Engineer: The target is a response regulator from Cyanophyceae, or possibly one domain of it.

Target sequence: MITVLVIEDNLDFQKVLVTWLYLENFFVLTAENGAVGLQMIRTEQPDMVLCDLHMPILNGMSLLKLIRQEPKIASTFFFIMTAGCEDAAYQEAQRYRVDGWIDKSRIWERIPEIIAGRFR

Starting minibinder sequence: MNKADLTLEELKAFYKQALEINESTFKKIENGEDYSEEEKISFFILFELTEKALERLERKIEEAIKSQ

Analyst: All structures and binding effects here are model predictions, so experiments might show something different.

Engineer: The first step is R to Y at position 56, in the binder's second helix. What happens?

Analyst: Computed binding stays about level, so the starting design remains the incumbent. The arginine lies against the target's L23, hydrogen bonds to its backbone and forms a salt bridge with target E24. Tyrosine keeps the L23 contact, hydrogen bonds to E24 and reaches target W108, while binder L49 and L57 each lose some contact. The gains and losses may cancel.

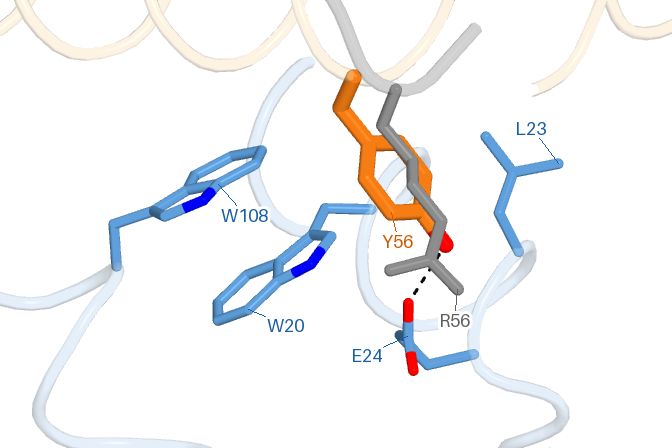
R to Y at position 56 beside target W20, L23, E24 and W108, with the old side chain gray, the new one orange and target residues blue. The close-ups each come from a single predicted structure, whose polar contacts are dashed; the text follows the consensus of the predictions, so the two can differ.

Engineer: What about A to N at position 4, in the binder's opening loop?

Analyst: Predicted affinity hardly moves, and alanine stays. It only grazes the target's N25. The longer asparagine rests against that residue, but this peripheral contact seems to be worth little.

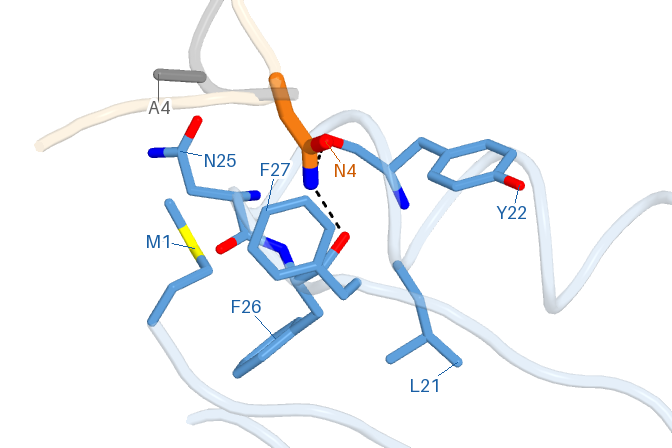
A to N at position 4, with target residues including Y22, N25 and F27.

Engineer: And E to K at position 63, late in the second helix?

Analyst: It makes no real difference in silico and is not kept. Neither side chain has a lasting contact with the target, which probably explains why reversing the charge matters so little.

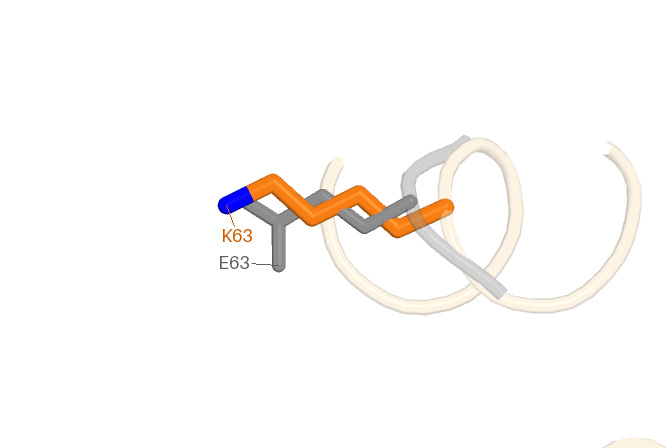
E to K at position 63, with no target residue near enough to draw.

Engineer: Next come Q to D at position 17 and L to Y at position 46, one in each helix.

Analyst: Computed binding goes down sharply, and both are discarded. In the incumbent, Q17 lies against the target's K15, and L46 against target D12, F13 and V16. The variant has no reliable predicted placement, so its contacts cannot be read. Tyrosine might crowd the leucine's site, and aspartate is shorter and less suited to a helix than glutamine, but this step cannot separate the two.

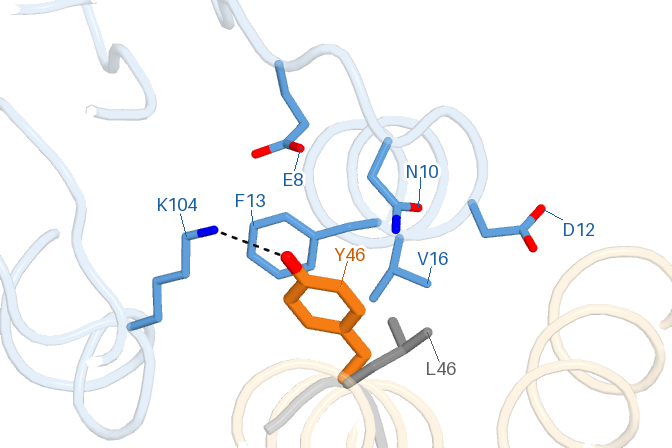
L to Y at position 46, with target residues including D12, F13 and V16.

Engineer: How does N to T at position 2 fare?

Analyst: It performs much like the incumbent in silico, so asparagine remains. Both residues, at the tip of the binder's opening loop, merely brush the target's M1.

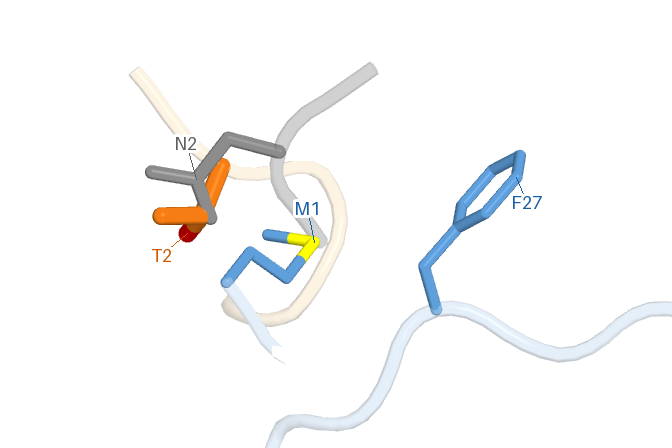
N to T at position 2, near target M1 and F27.

Engineer: Now K to F at position 52, in the second helix.

Analyst: That is expected to reduce affinity greatly, and it is dropped. The lysine lies along the target's W108, where its flexible chain can cover the ring while its charge stays in water. With phenylalanine, the binder's position on the target becomes uncertain. A rigid ring may fit poorly here, though no dependable contacts show why.

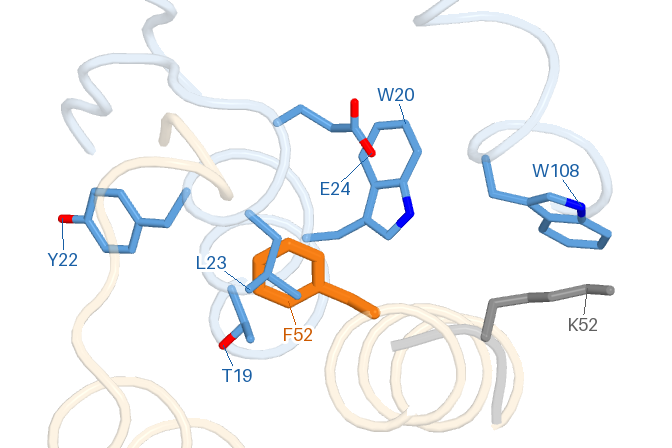
K to F at position 52, laid onto the earlier design's pose, with target residues including W20, L23 and W108.

Engineer: What does F to L at position 14, in the first helix, do?

Analyst: It outperforms the starting design in silico and becomes the incumbent. Phenylalanine and leucine both sit against the target's T19 and Y22, so the contacts do not explain the gain. The smaller hydrophobic side chain may simply fit that surface more comfortably.

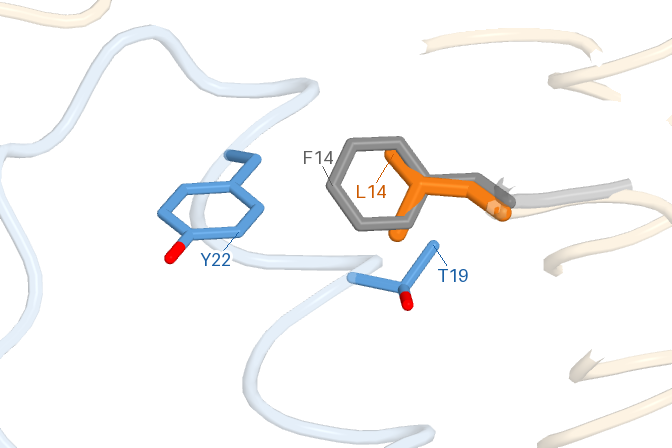
F to L at position 14, beside target T19 and Y22.

Engineer: Then L to H at position 6, in the loop, together with A to V at position 18, in the first helix.

Analyst: Computed binding goes up, and both join L14 in the incumbent. L6 only skims the target's Y22 and L23, whereas histidine settles against them and hydrogen bonds to target N25. V18 reaches target T19, where alanine has no consistent contact, and binder E10 gains a hydrogen bond to Y22. Meanwhile, binder E48 and L49 lose target W108, and binder L57 loses T19. Either substitution, or both, could account for the gain.

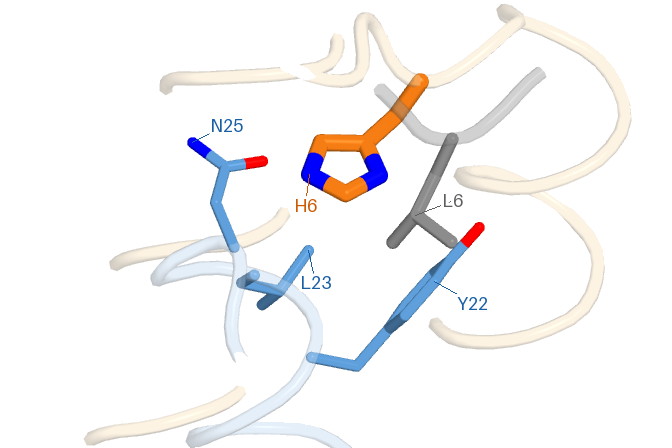
L to H at position 6, beside target Y22, L23 and N25.

Engineer: What comes of I to L at position 21, also in the first helix?

Analyst: The variant underperforms in silico, so isoleucine stays. I21 spans the target's D12, K15 and V16, while leucine keeps only D12. Binder I45 picks up target F13, but H6 loses target L23 and V18 loses target T19. The two side chains are equal in size, which suggests that shape matters, with isoleucine's branch near the backbone fitting better.

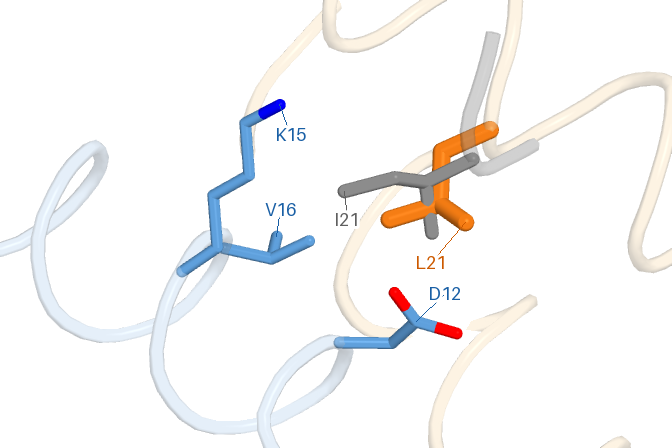
I to L at position 21, beside target D12, K15 and V16.

Engineer: Take L to Q at position 11, in the first helix, with L to F at position 46.

Analyst: A large drop in affinity is predicted, and neither is retained. Binder L11 has only a glancing contact with target L23, while L46 sits against target D12, F13 and V16. The variant cannot be placed with confidence. Both steps that put a ring at 46 fare badly, which suggests crowding, but each carries another substitution. Glutamine at 11 could, for instance, disturb the binder's own core.

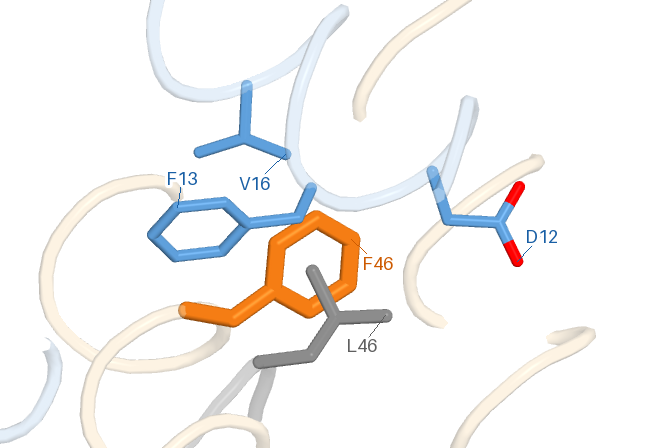
L to F at position 46, beside target D12, F13 and V16.

Engineer: How about L to F at position 49, a turn further along the second helix?

Analyst: This is expected to enhance affinity, and F49 is carried into the incumbent. Leucine touches the target's F13, V16 and L17. Phenylalanine keeps those and extends to target W20, I107 and W108. Binder E48 regains W108, and binder K52 and R56 now meet W20, although L46 loses V16. The ring probably fills a hydrophobic, aromatic-rich pocket that leucine leaves partly empty.

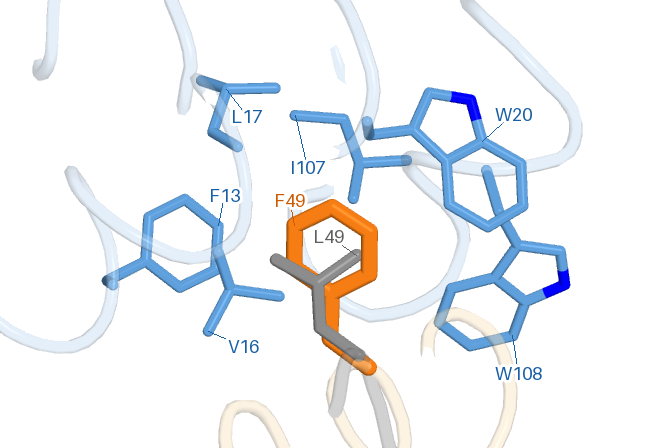
L to F at position 49, among target F13, V16, L17, W20, I107 and W108.

Engineer: And next door, E to W at position 48?

Analyst: Computed binding is essentially unchanged, and glutamate stays. Both side chains rest on the target's W108, and the much larger tryptophan finds no new partner. This position seems to lie on the pocket's rim, where extra bulk adds little.

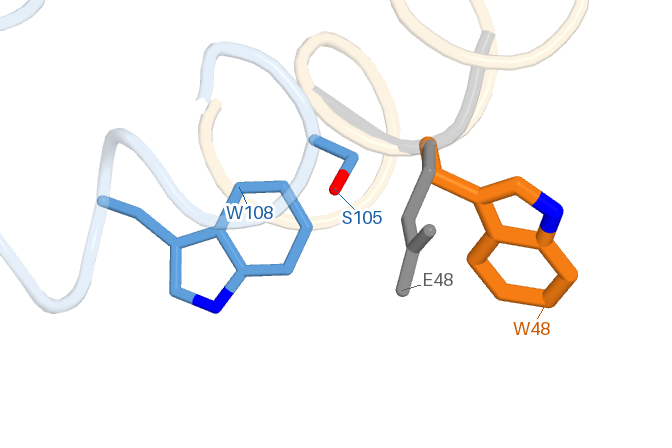
E to W at position 48, near target S105 and W108.

Engineer: What is the result of I to K at position 21?

Analyst: It underperforms badly in silico and is set aside. Lysine keeps contact with the target's D12 and forms a salt bridge with it, but gives up target K15 and V16. Binder T50 also loses V16, while binder E10 and K60 gain contact with target Y22 and L23, respectively. As with leucine, losing the fit against K15 and V16 is the likely cost, and a positive charge near K15 may add to it.

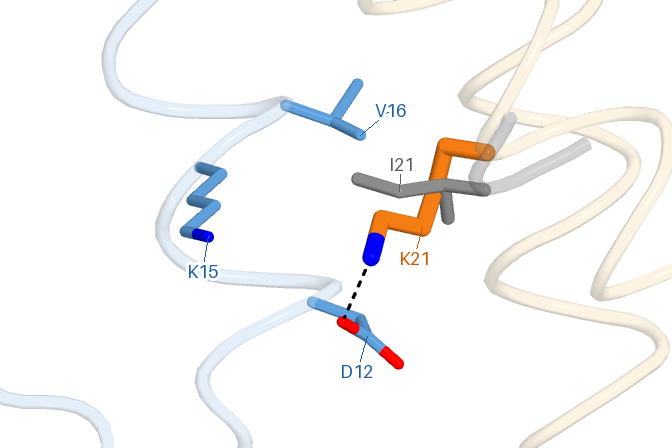
I to K at position 21, beside target D12, K15 and V16.

Engineer: Suppose we take H to L at position 6, restoring the original residue.

Analyst: Predicted affinity is about the same, and the incumbent keeps histidine. Leucine still touches the target's Y22, but loses target L23 and the hydrogen bonds to N25 and the Y22 backbone. Binder E10 also loses its bond to Y22, while binder L57 regains target T19. Those hydrogen bonds therefore look dispensable. This hints that V18 contributed to the earlier paired gain, though F49 has since changed the background.

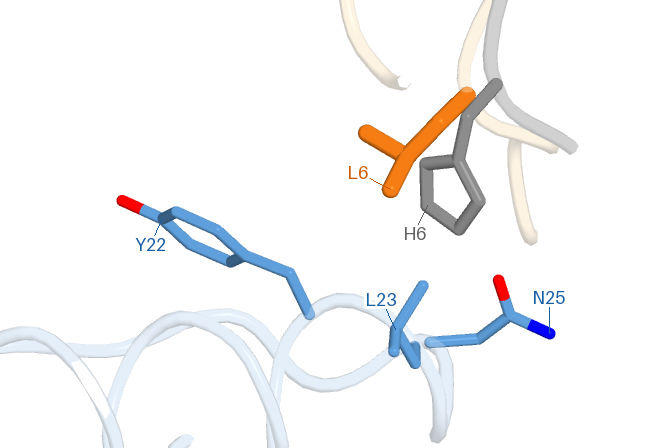
H to L at position 6, beside target Y22, L23 and N25.

Engineer: What about E to F at position 10, in the first helix, plus E to L at position 48?

Analyst: Together they leave computed binding roughly where it is, and neither is adopted. F10 cannot make glutamate's hydrogen bond to target Y22 and finds no stable contact instead. L48 rests on target W108 as glutamate does, and binder H6 loses target L23. Making these edge positions hydrophobic brings no evident benefit.

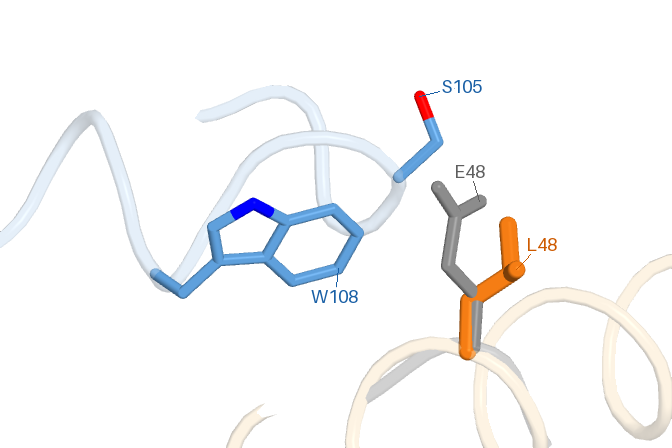
E to L at position 48, near target S105 and W108.

Engineer: And E to D at position 48 on its own?

Analyst: It ties with the incumbent in silico, so E48 remains. The shorter aspartate still touches the target's W108. Every residue tried here keeps that contact, suggesting little preference for size or charge.

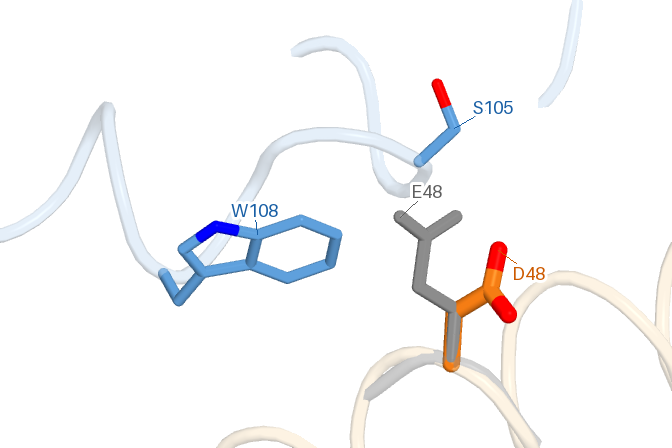
E to D at position 48, near target S105 and W108.

Engineer: What follows from L to V at position 11?

Analyst: No appreciable change in affinity is expected, and leucine is retained. Valine loses the faint contact with target L23, apparently at no cost. That fits the suspicion that F46 caused the earlier drop, but valine is hydrophobic and does not tell us how glutamine alone would behave.

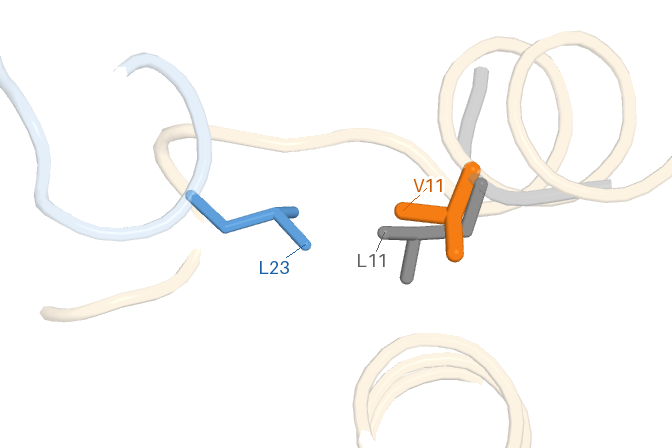
L to V at position 11, near target L23.

Engineer: Back in the loop, how does A to G at position 4 do?

Analyst: Computed binding holds steady, and the incumbent stands. Glycine brushes the target's N25 just as alanine does, so the methyl group seems to contribute little.

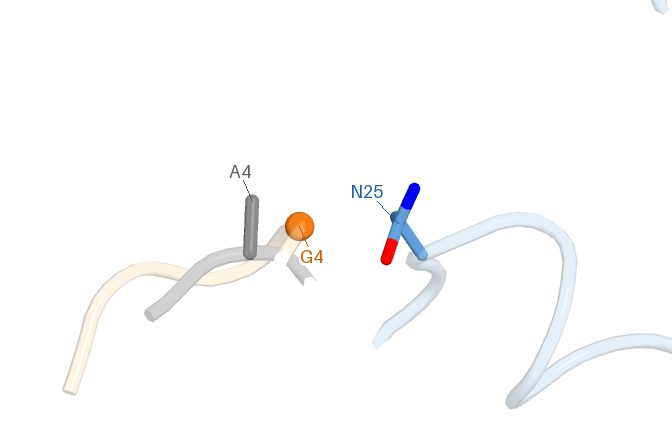
A to G at position 4, near target N25.

Engineer: And A to D at position 4?

Analyst: The prediction is again about even, and alanine stays. Aspartate loses the light touch on target N25. Since more contact, as with asparagine, and less contact give similar results, this position appears unimportant to the interface.

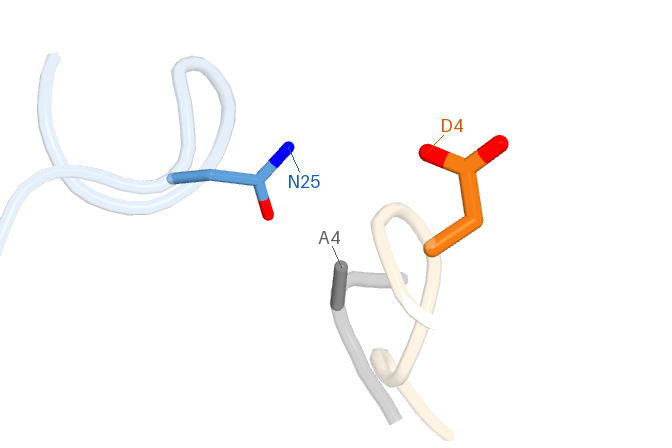
A to D at position 4, near target N25.

Engineer: Which design is best overall?

Analyst: The incumbent with H6, L14, V18 and F49. It outperforms the starting design by a wide margin in silico, and its interface is predicted with confidence.

Final sequence: MNKADHTLEELKALYKQVLEINESTFKKIENGEDYSEEEKISFFILFEFTEKALERLERKIEEAIKSQ

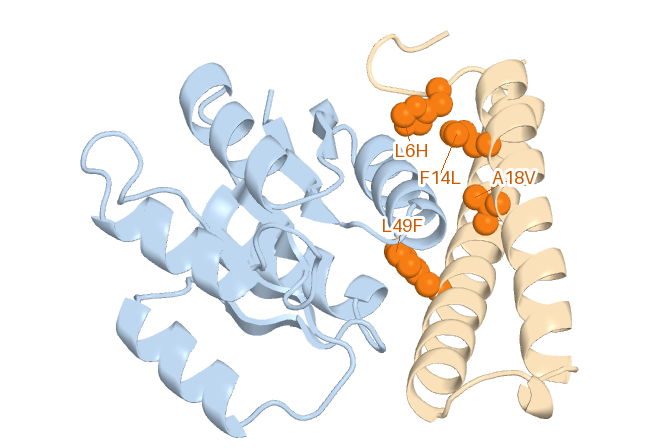
The final complex, with the target pale blue, the binder pale orange and side chains that differ from the start as orange spheres.

Engineer: So what does this target want from a binder?

Analyst: The predictions favor a close hydrophobic fit along the target helix bearing F13, V16 and W20. At binder position 49, they favor an aromatic ring that reaches across to target I107 and W108. Position 21 does best with isoleucine against target D12, K15 and V16, and position 14 prefers leucine to phenylalanine against target T19 and Y22. Around the pocket, the best design keeps binder L46 on target D12 and F13, the flexible K52 on target W20 and W108, and R56 paired with target E24, though tyrosine serves about as well at 56. H6 and V18 are favored as a pair, with histidine apparently replaceable.

The predictions argue against leucine or lysine at 21, phenylalanine at 52 and, less certainly, aromatic rings at 46. Binder positions 2, 4, 48 and 63 tolerate the substitutions tried, with no computed gain. An added salt bridge or a larger side chain is no guarantee of better predicted binding, and bulk seems to pay where the target has room for it, as at position 49.